Mutating a minibinder against 4-oxalocrotonate tautomerase

The surface that the binder covered on 4-oxalocrotonate tautomerase from Burkholderiales was formed by two helical stretches and their adjoining loops. It combined small, mostly nonpolar side chains with several polar and charged ones. All structures and outcomes described here came from computation, and none was measured.

Target sequence: MPYLEILASPAPAARKRTAVQALTRSLVEHFGVSPQTVTVFFVATREDDYAHAGQLGETTVGQRVFAKLHAYPRHLTQRRAVVAAMTPVLAACFCTSPANVAIYFLDRARDEVAHGGTLVCDEPLTCPVTP

Starting binder, 72 residues: SETEEIIDKAALILLMLKVLEIYLKFARNKSEGKDRERFQRLAEKVKEAEKIMSEVKKELEEILKEERARSQ

Modelled complex:
């Protein structure tokens, strides 16, 4: 289930391909998911798609990277591990400082996700649950 | 420019080193005894290589900045 939305300036495909490997492995290692369930979206932002403190465009502090991680709930220890693993990868992928990387955890309930027209909460015991 | 292309290659190499460090830590976590210590040492060596490569990339960026100033 987990999927990652990465809002950032464009980066070359080679860097994104490399980053995806580590991002996926971090979720496998720390969230205990199968790599086959991990989806990553790179959502390219232009300068006029970003604003901060009422100012349109990038700041003087460098490119900002925002990651939204949709997943079933996890323990704080698992979130800490994911933050530690993903932050340097995202910073390097977009050639920016780790200080410019933000990761948001969006906990999803099983009645908030559907696959192939069926809510996860309505699926039989073919989808193991990890708290 | 050629300097920009070199910087792109440096950025990719740095990212690959960070990924290698993560994979070595995964191998460490699945290992016991001597092998665990060996993977930890290798991860530490890769991290030192990241520092060196980061310095290289920073100097290349300074060169590019100077080239652009001269092309005004």
């Amino acid at each position: 289930m987990p999927y990652l939305e990465i809002l950032a300036s464009p980066a070359p495909a080679a860097r994104k391909r490399t980053a995806v490997q580590a991002l996926t492995r971090s979720l496998v290692e720390h969230f205990g998911v199968s790599p086959q369930t991990v989806t990553v979206f790179f959502v390219a932002t232009r300068e006029d798609d970003y604003a901060h403190a009422g100012q349109l465009g990038e700041t003087t502090v460098g490119q900002r990277v925002f990651a939204k991680l949709h997943a079933y709930p996890r323990h704080l220890t698992q979130r800490r591990a994911v933050v530690a693993a993903m932050t340097p990868v995202l910073a390097a992928c977009f050639c920016t400082s780790p200080a410019n990387v933000a990761i948001y955890f969006l906990d999803r309930a099983r009645d908030e996700v559907a696959h192939g027209g069926t809510l996860v909460c309505d699926e039989p015991l073919t989808c193991p649950v990890t708290p | 420019s050629e300097t920009e292309e070199i910087i792109d290659k440096a950025a990719l190499i740095l990212l690959m080193l960070k990924v290698l460090e993560i994979y070595l830590k995964f191998a460490r976590n699945k290992s016991e005894g001597k092998d665990r210590e060996r993977f930890q040492r290798l991860a530490e060596k890769v991290k030192e290589a990241e520092k060196i490569m980061s310095e290289v990339k920073k100097e290349l960026e300074e060169i590019l900045k100077e080239e652009r100033a001269r092309s005004q």

The starting design could not be placed on the target with confidence. Each round added mutations to the best design so far, the incumbent, and was judged against it. Mutated positions lay in the binder's first helix unless noted.

Round 1 introduced I22L, and the variant's predicted affinity was higher than that of the starting design. The binder now took a defined position, with L22 resting against target A85. Leucine and isoleucine are equal in size but branch at different carbons, so shape probably made the difference. The variant became the incumbent.

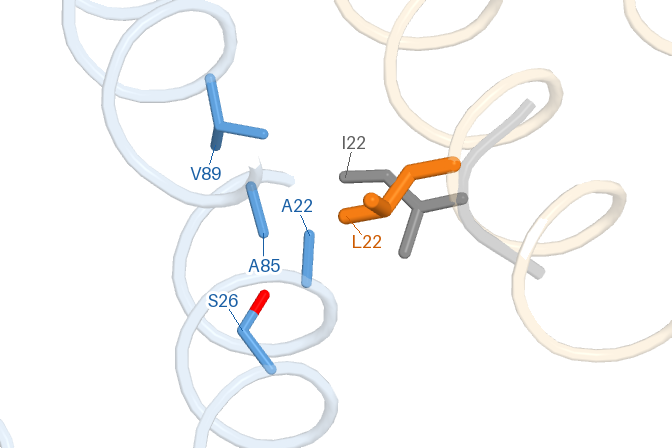
Binder mutation I22L is shown with target A22, S26, A85 and V89, with the old side chain gray, the new one orange and target residues blue. Dashes in these pictures mark polar contacts in a single prediction; some don't hold up in repeat predictions, and the text doesn't count them.

In round 2, D8E, A11P and V19I were together predicted to weaken binding greatly. In the incumbent, binder D8 formed a salt bridge with target R15, A11 lay against that arginine, and V19 met target A22. The variant had no reliable placement. Proline disrupts helical hydrogen bonding and was a natural suspect, although its effect was not isolated.

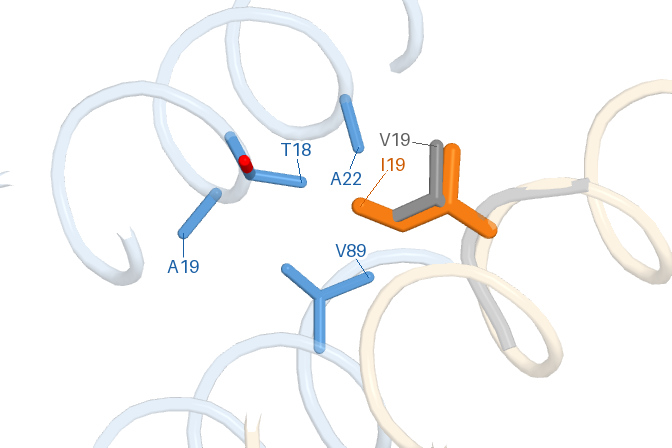
Binder mutation V19I is shown with target T18, A19, A22 and V89.

Round 3 combined A11T, L15Q and V19L, which, according to the prediction, made the binder far worse at holding the target. Binder L15 had nestled among target R15, T18, V89, A92 and C93, bridging both helical stretches. A polar glutamine may have suited that spot poorly, but with no dependable model of the complex, the other mutations could not be cleared.

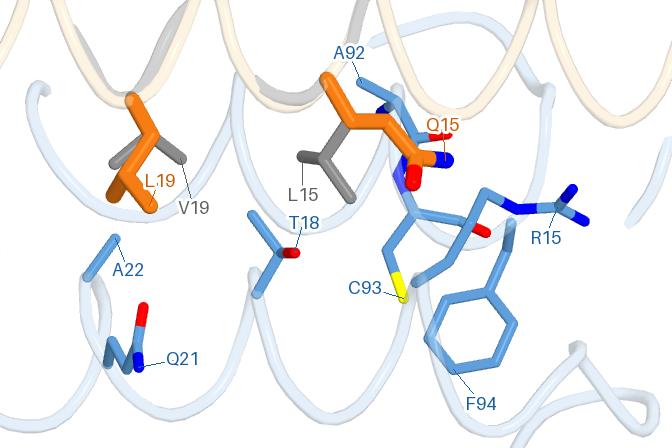
Binder mutations L15Q and V19L are overlaid on the earlier design's pose, near target R15, T18, A22, A92 and C93.

Carrying L15I and Y23F in round 4, the binder formed a much weaker predicted interaction than the incumbent. Its position became uncertain. Binder Y23 had touched target A22 and R25 and hydrogen-bonded to the backbone of target Q21. Phenylalanine lacks the hydroxyl for that bond, while isoleucine reshaped the well-surrounded side chain at binder position 15. Either could have mattered.

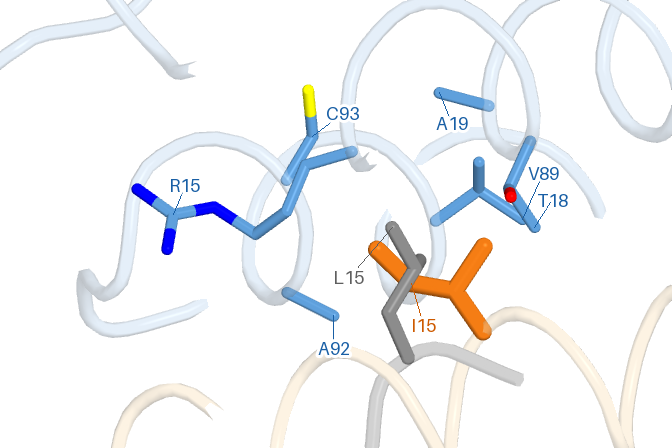
Binder mutation L15I is shown among target R15, T18, A19, V89, A92 and C93.

In round 5, L22I and F26Q yielded a binder expected to grip the target far less firmly. No convincing arrangement emerged. The pair undid the first round's mutation and removed the ring of binder F26, which had lain against target R25, E29 and H30, so both changes plausibly contributed.

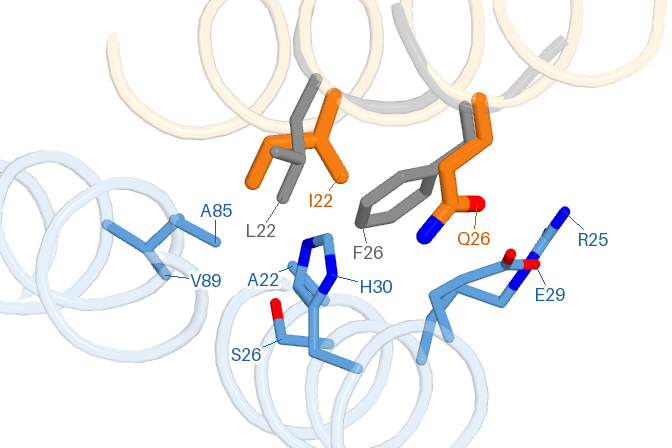
Binder mutations L22I and F26Q are overlaid on the earlier design's pose, near target R25, E29, H30, A85 and V89.

Introduced alone in round 6, F26A produced a large loss in predicted binding. The binder again lacked a settled position, even with L22 intact. Alanine's methyl group cannot span target R25, E29 and H30 as the ring had, which suggested that this broad contact helped anchor the helix. The incumbent still carried only I22L.

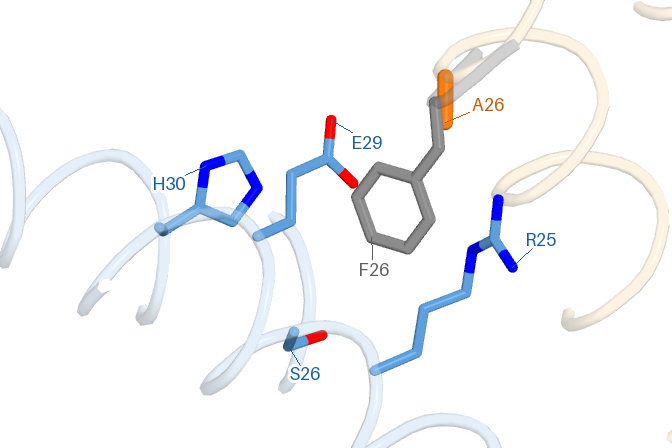
Binder mutation F26A is shown with target R25, S26, E29 and H30.

Round 7 paired A11Q with F26Y, and computed affinity was higher than the incumbent's. Binder Q11 kept alanine's contact with target R15, reached target C95 and hydrogen-bonded to the backbone of target A92. Binder Y26 preserved the ring's contacts, added target S26 and formed a hydrogen bond with target H30. Elsewhere, binder K18 met target P88, binder Y23 left target A22, and binder K30 no longer sat near the similarly charged target R25.

Each mutation added a hydrogen bond while retaining its position's packing, a plausible source of the gain, though their shares could not be separated. Both were carried forward.

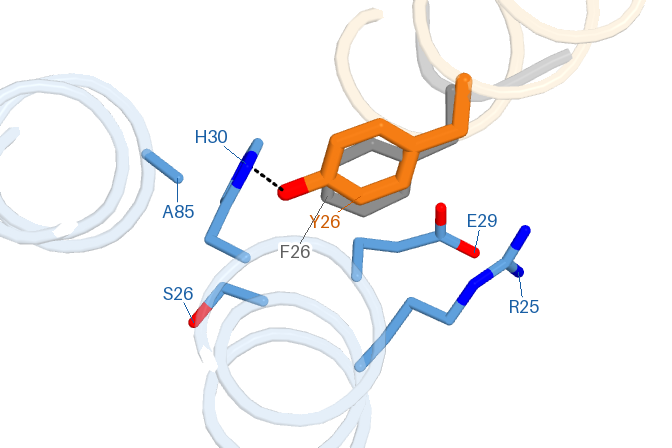
Binder mutation F26Y is shown with target R25, S26, E29, H30 and A85.

In round 8, D8E, Y23D and S54E were predicted to strengthen binding. Binder E8 maintained the salt bridge to target R15. Binder D23 gave up tyrosine's packing and its hydrogen bond to target Q21 for a salt bridge with target R25. Position 54, in the binder's second helix, made no lasting contact before or after. The new charge pair offered the most visible explanation, and may have offset the return of binder K30 to the vicinity of target R25, but it was not tested alone. All three mutations entered the incumbent.

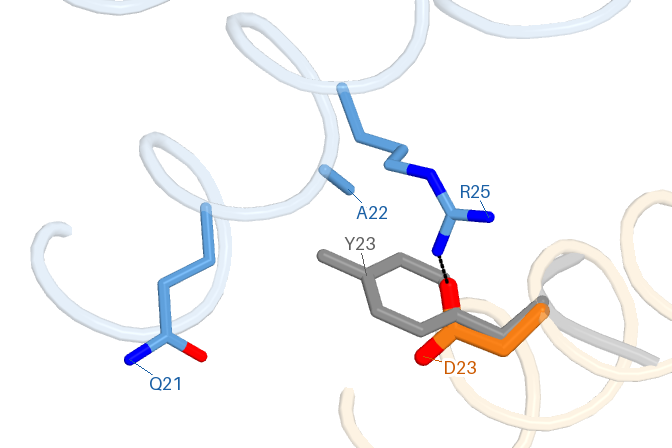
Binder mutation Y23D is shown with target Q21, A22 and R25.

Round 9 brought L14I and M16K, which the prediction rated as making the binder better at holding the target. Binder position 14 had no persistent target contact with either side chain, and position 16 only grazed target T18 in both designs. The contacts did not explain the improvement. Both mutations were kept.

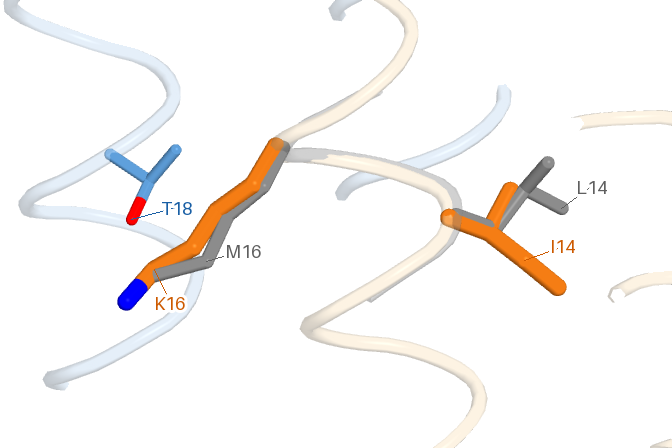
Binder mutations M16K and L14I are shown with target T18.

With Q11V and L22E in round 10, the binder's modelled interaction was far weaker than the incumbent's. The variant found no trustworthy position. Valine could not supply the side-chain hydrogen bond from binder Q11 to target A92, and glutamate put a charge where leucine had met the nonpolar target A85. Both were reasonable causes of the loss.

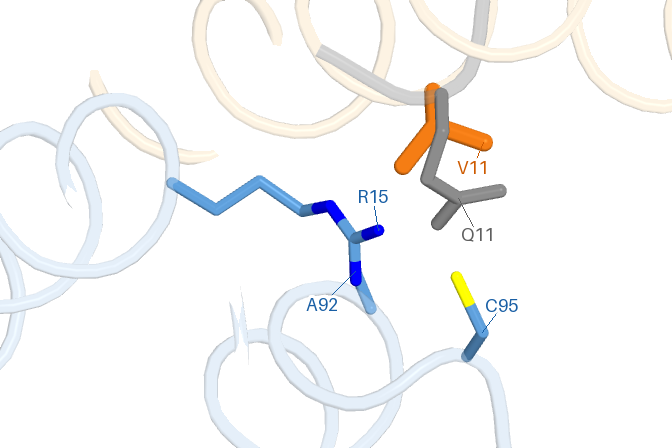
Binder mutation Q11V is shown with target R15, A92 and C95.

In round 11, L12W and K16R gave a binder predicted to grip much less firmly. Binder L12 had rested on target A14 and R15, and tryptophan kept both while adding target T18. Binder R16, like the lysine before it, merely brushed that threonine. These contacts left the loss unexplained, and showed that touching more of the target need not improve a design.

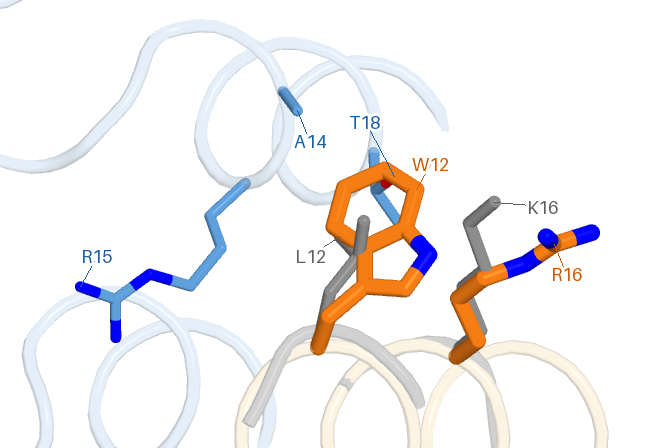
Binder mutations L12W and K16R are shown with target A14, R15 and T18.

Introduced in round 12, Q11E and L22I produced a steep fall in computed binding. Binder E11 still touched target C95 and gained a salt bridge to target R15, but binder E8 lost its own bridge to that arginine. The hydrogen bond to target A92 also vanished, consistent with glutamate lacking glutamine's donor group. Meanwhile, binder I22 only skimmed target A85 and V89. The new salt bridge seemed simply to displace an old one while other contacts deteriorated.

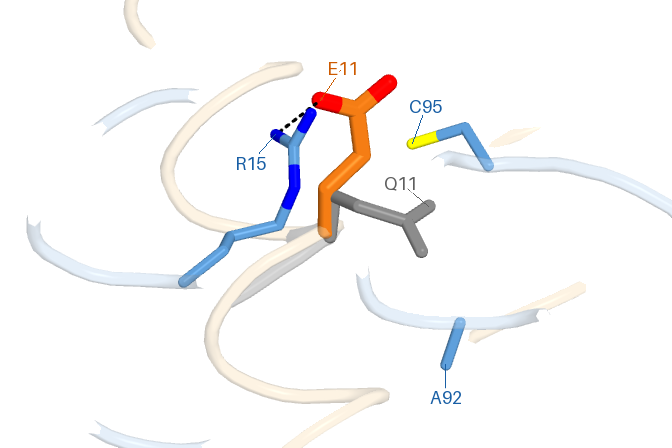
Binder mutation Q11E is shown with target R15, A92 and C95.

Round 13 tested L12F with L15D, and predicted affinity was far below the incumbent's. The complex could no longer be modelled with confidence. Both binder leucines had packed against the target, and aspartate at position 15 would have placed a charge beside target V89, A92 and C93. Stripping water from a charge is costly, making this a likely cause, although L12F may have contributed.

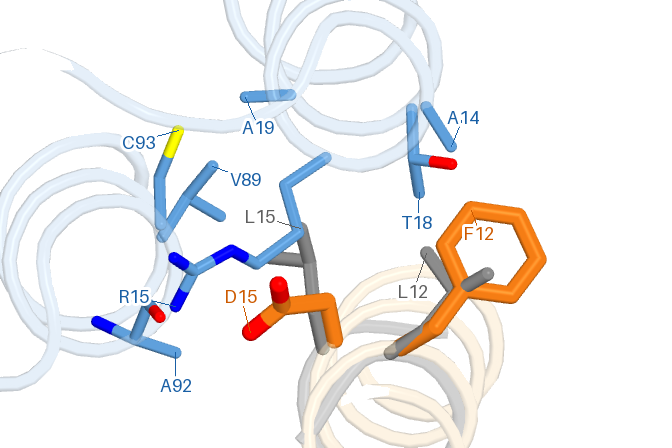
Binder mutations L15D and L12F are overlaid on the earlier design's pose, near target A14, R15, T18, V89, A92 and C93.

In round 14, L15Y and K18V were predicted to weaken binding severely. The variant's placement was unresolved. Tyrosine may have been too bulky for the space that binder L15 filled, and valine too short to replace binder K18 against target P88 and A92.

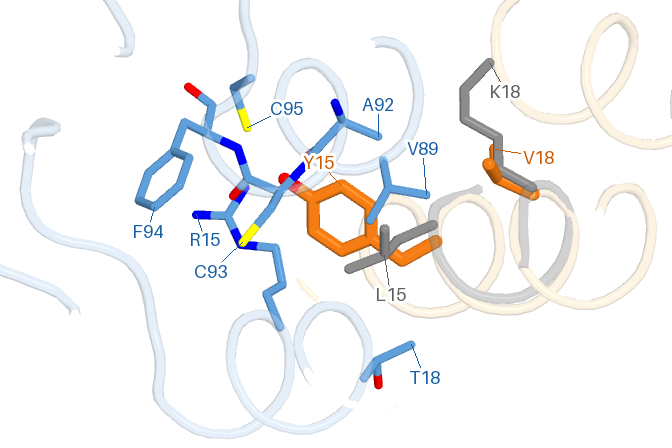
Binder mutations L15Y and K18V are overlaid on the earlier design's pose, near target R15, T18, V89, A92 and C93.

Round 15 combined V19A, L22M and Y26H, leaving the binder, by prediction, much worse at holding the target. Binder A19 made only glancing contact with target T18 and A22, while binder M22 reached both target A22 and A85. Binder H26 touched and hydrogen-bonded to target E29 but lost tyrosine's contacts with target R25 and H30. Binder K30 moved clear of target R25, yet also lost its salt bridge to target E29. Reduced packing at binder positions 19 and 26 may have outweighed the additions.

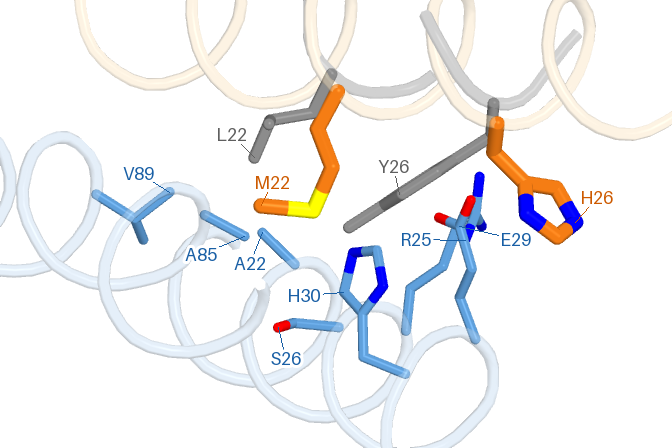
Binder mutations Y26H and L22M are shown with target A22, R25, E29, H30 and A85.

Carrying E5K and Y26L in round 16, the binder formed a weaker predicted interaction than the incumbent. Binder position 5 had no regular target partner in either form. Binder L26 retained only target E29, losing the contacts with target R25 and H30, hydrogen bond included. Binder L22 gained target A22 and binder K30 left target R25, but this apparently did not compensate for the missing ring.

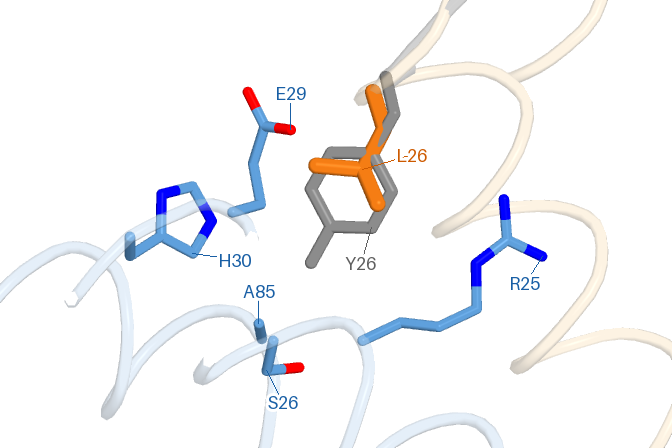
Binder mutation Y26L is shown with target R25, S26, E29, H30 and A85.

The best design overall was the incumbent from round 9, carrying D8E, A11Q, L14I, M16K, I22L, Y23D, F26Y and S54E. It had a confidently modelled interface and was predicted to bind far better than the start.

Final sequence: SETEEIIEKAQLIILKLKVLELDLKYARNKSEGKDRERFQRLAEKVKEAEKIMEEVKKELEEILKEERARSQ

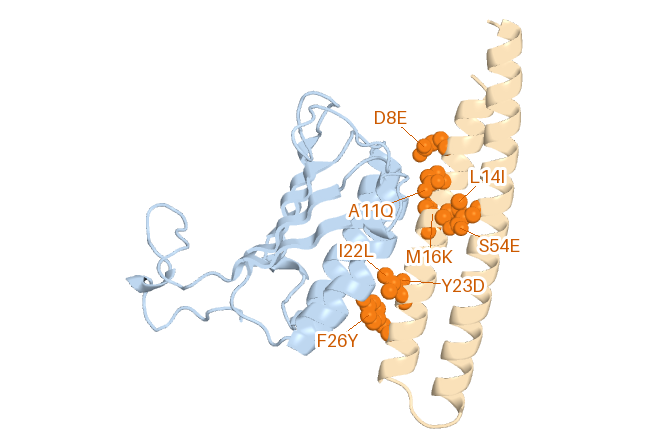
The whole final complex is shown with the target pale blue, the binder pale orange and side chains that differ from the start as orange spheres.

For this target, the predictions favored one binder helix with a nonpolar middle: L12 on target A14 and R15, L15 between the target's helical stretches, V19 on target A22, and L22 on target A85, with K18 lying along target P88 and A92. At binder position 26 they favored a large aromatic ring, with tyrosine also bonding to target H30. Polar partners completed the preferred interface: a hydrogen-bond donor at binder position 11 for the backbone of target A92, acidic side chains at positions 8 and 23 for target R15 and R25, and binder K30 for target E29.

The clearest things to avoid, each supported by a single-mutation comparison, were isoleucine at binder position 22 and alanine at 26. The predictions also disfavored every variant that replaced binder L12, L15 or V19, put glutamine, histidine or leucine at 26, or put proline in the contact helix, although those mutations always came with others and their individual costs remained uncertain.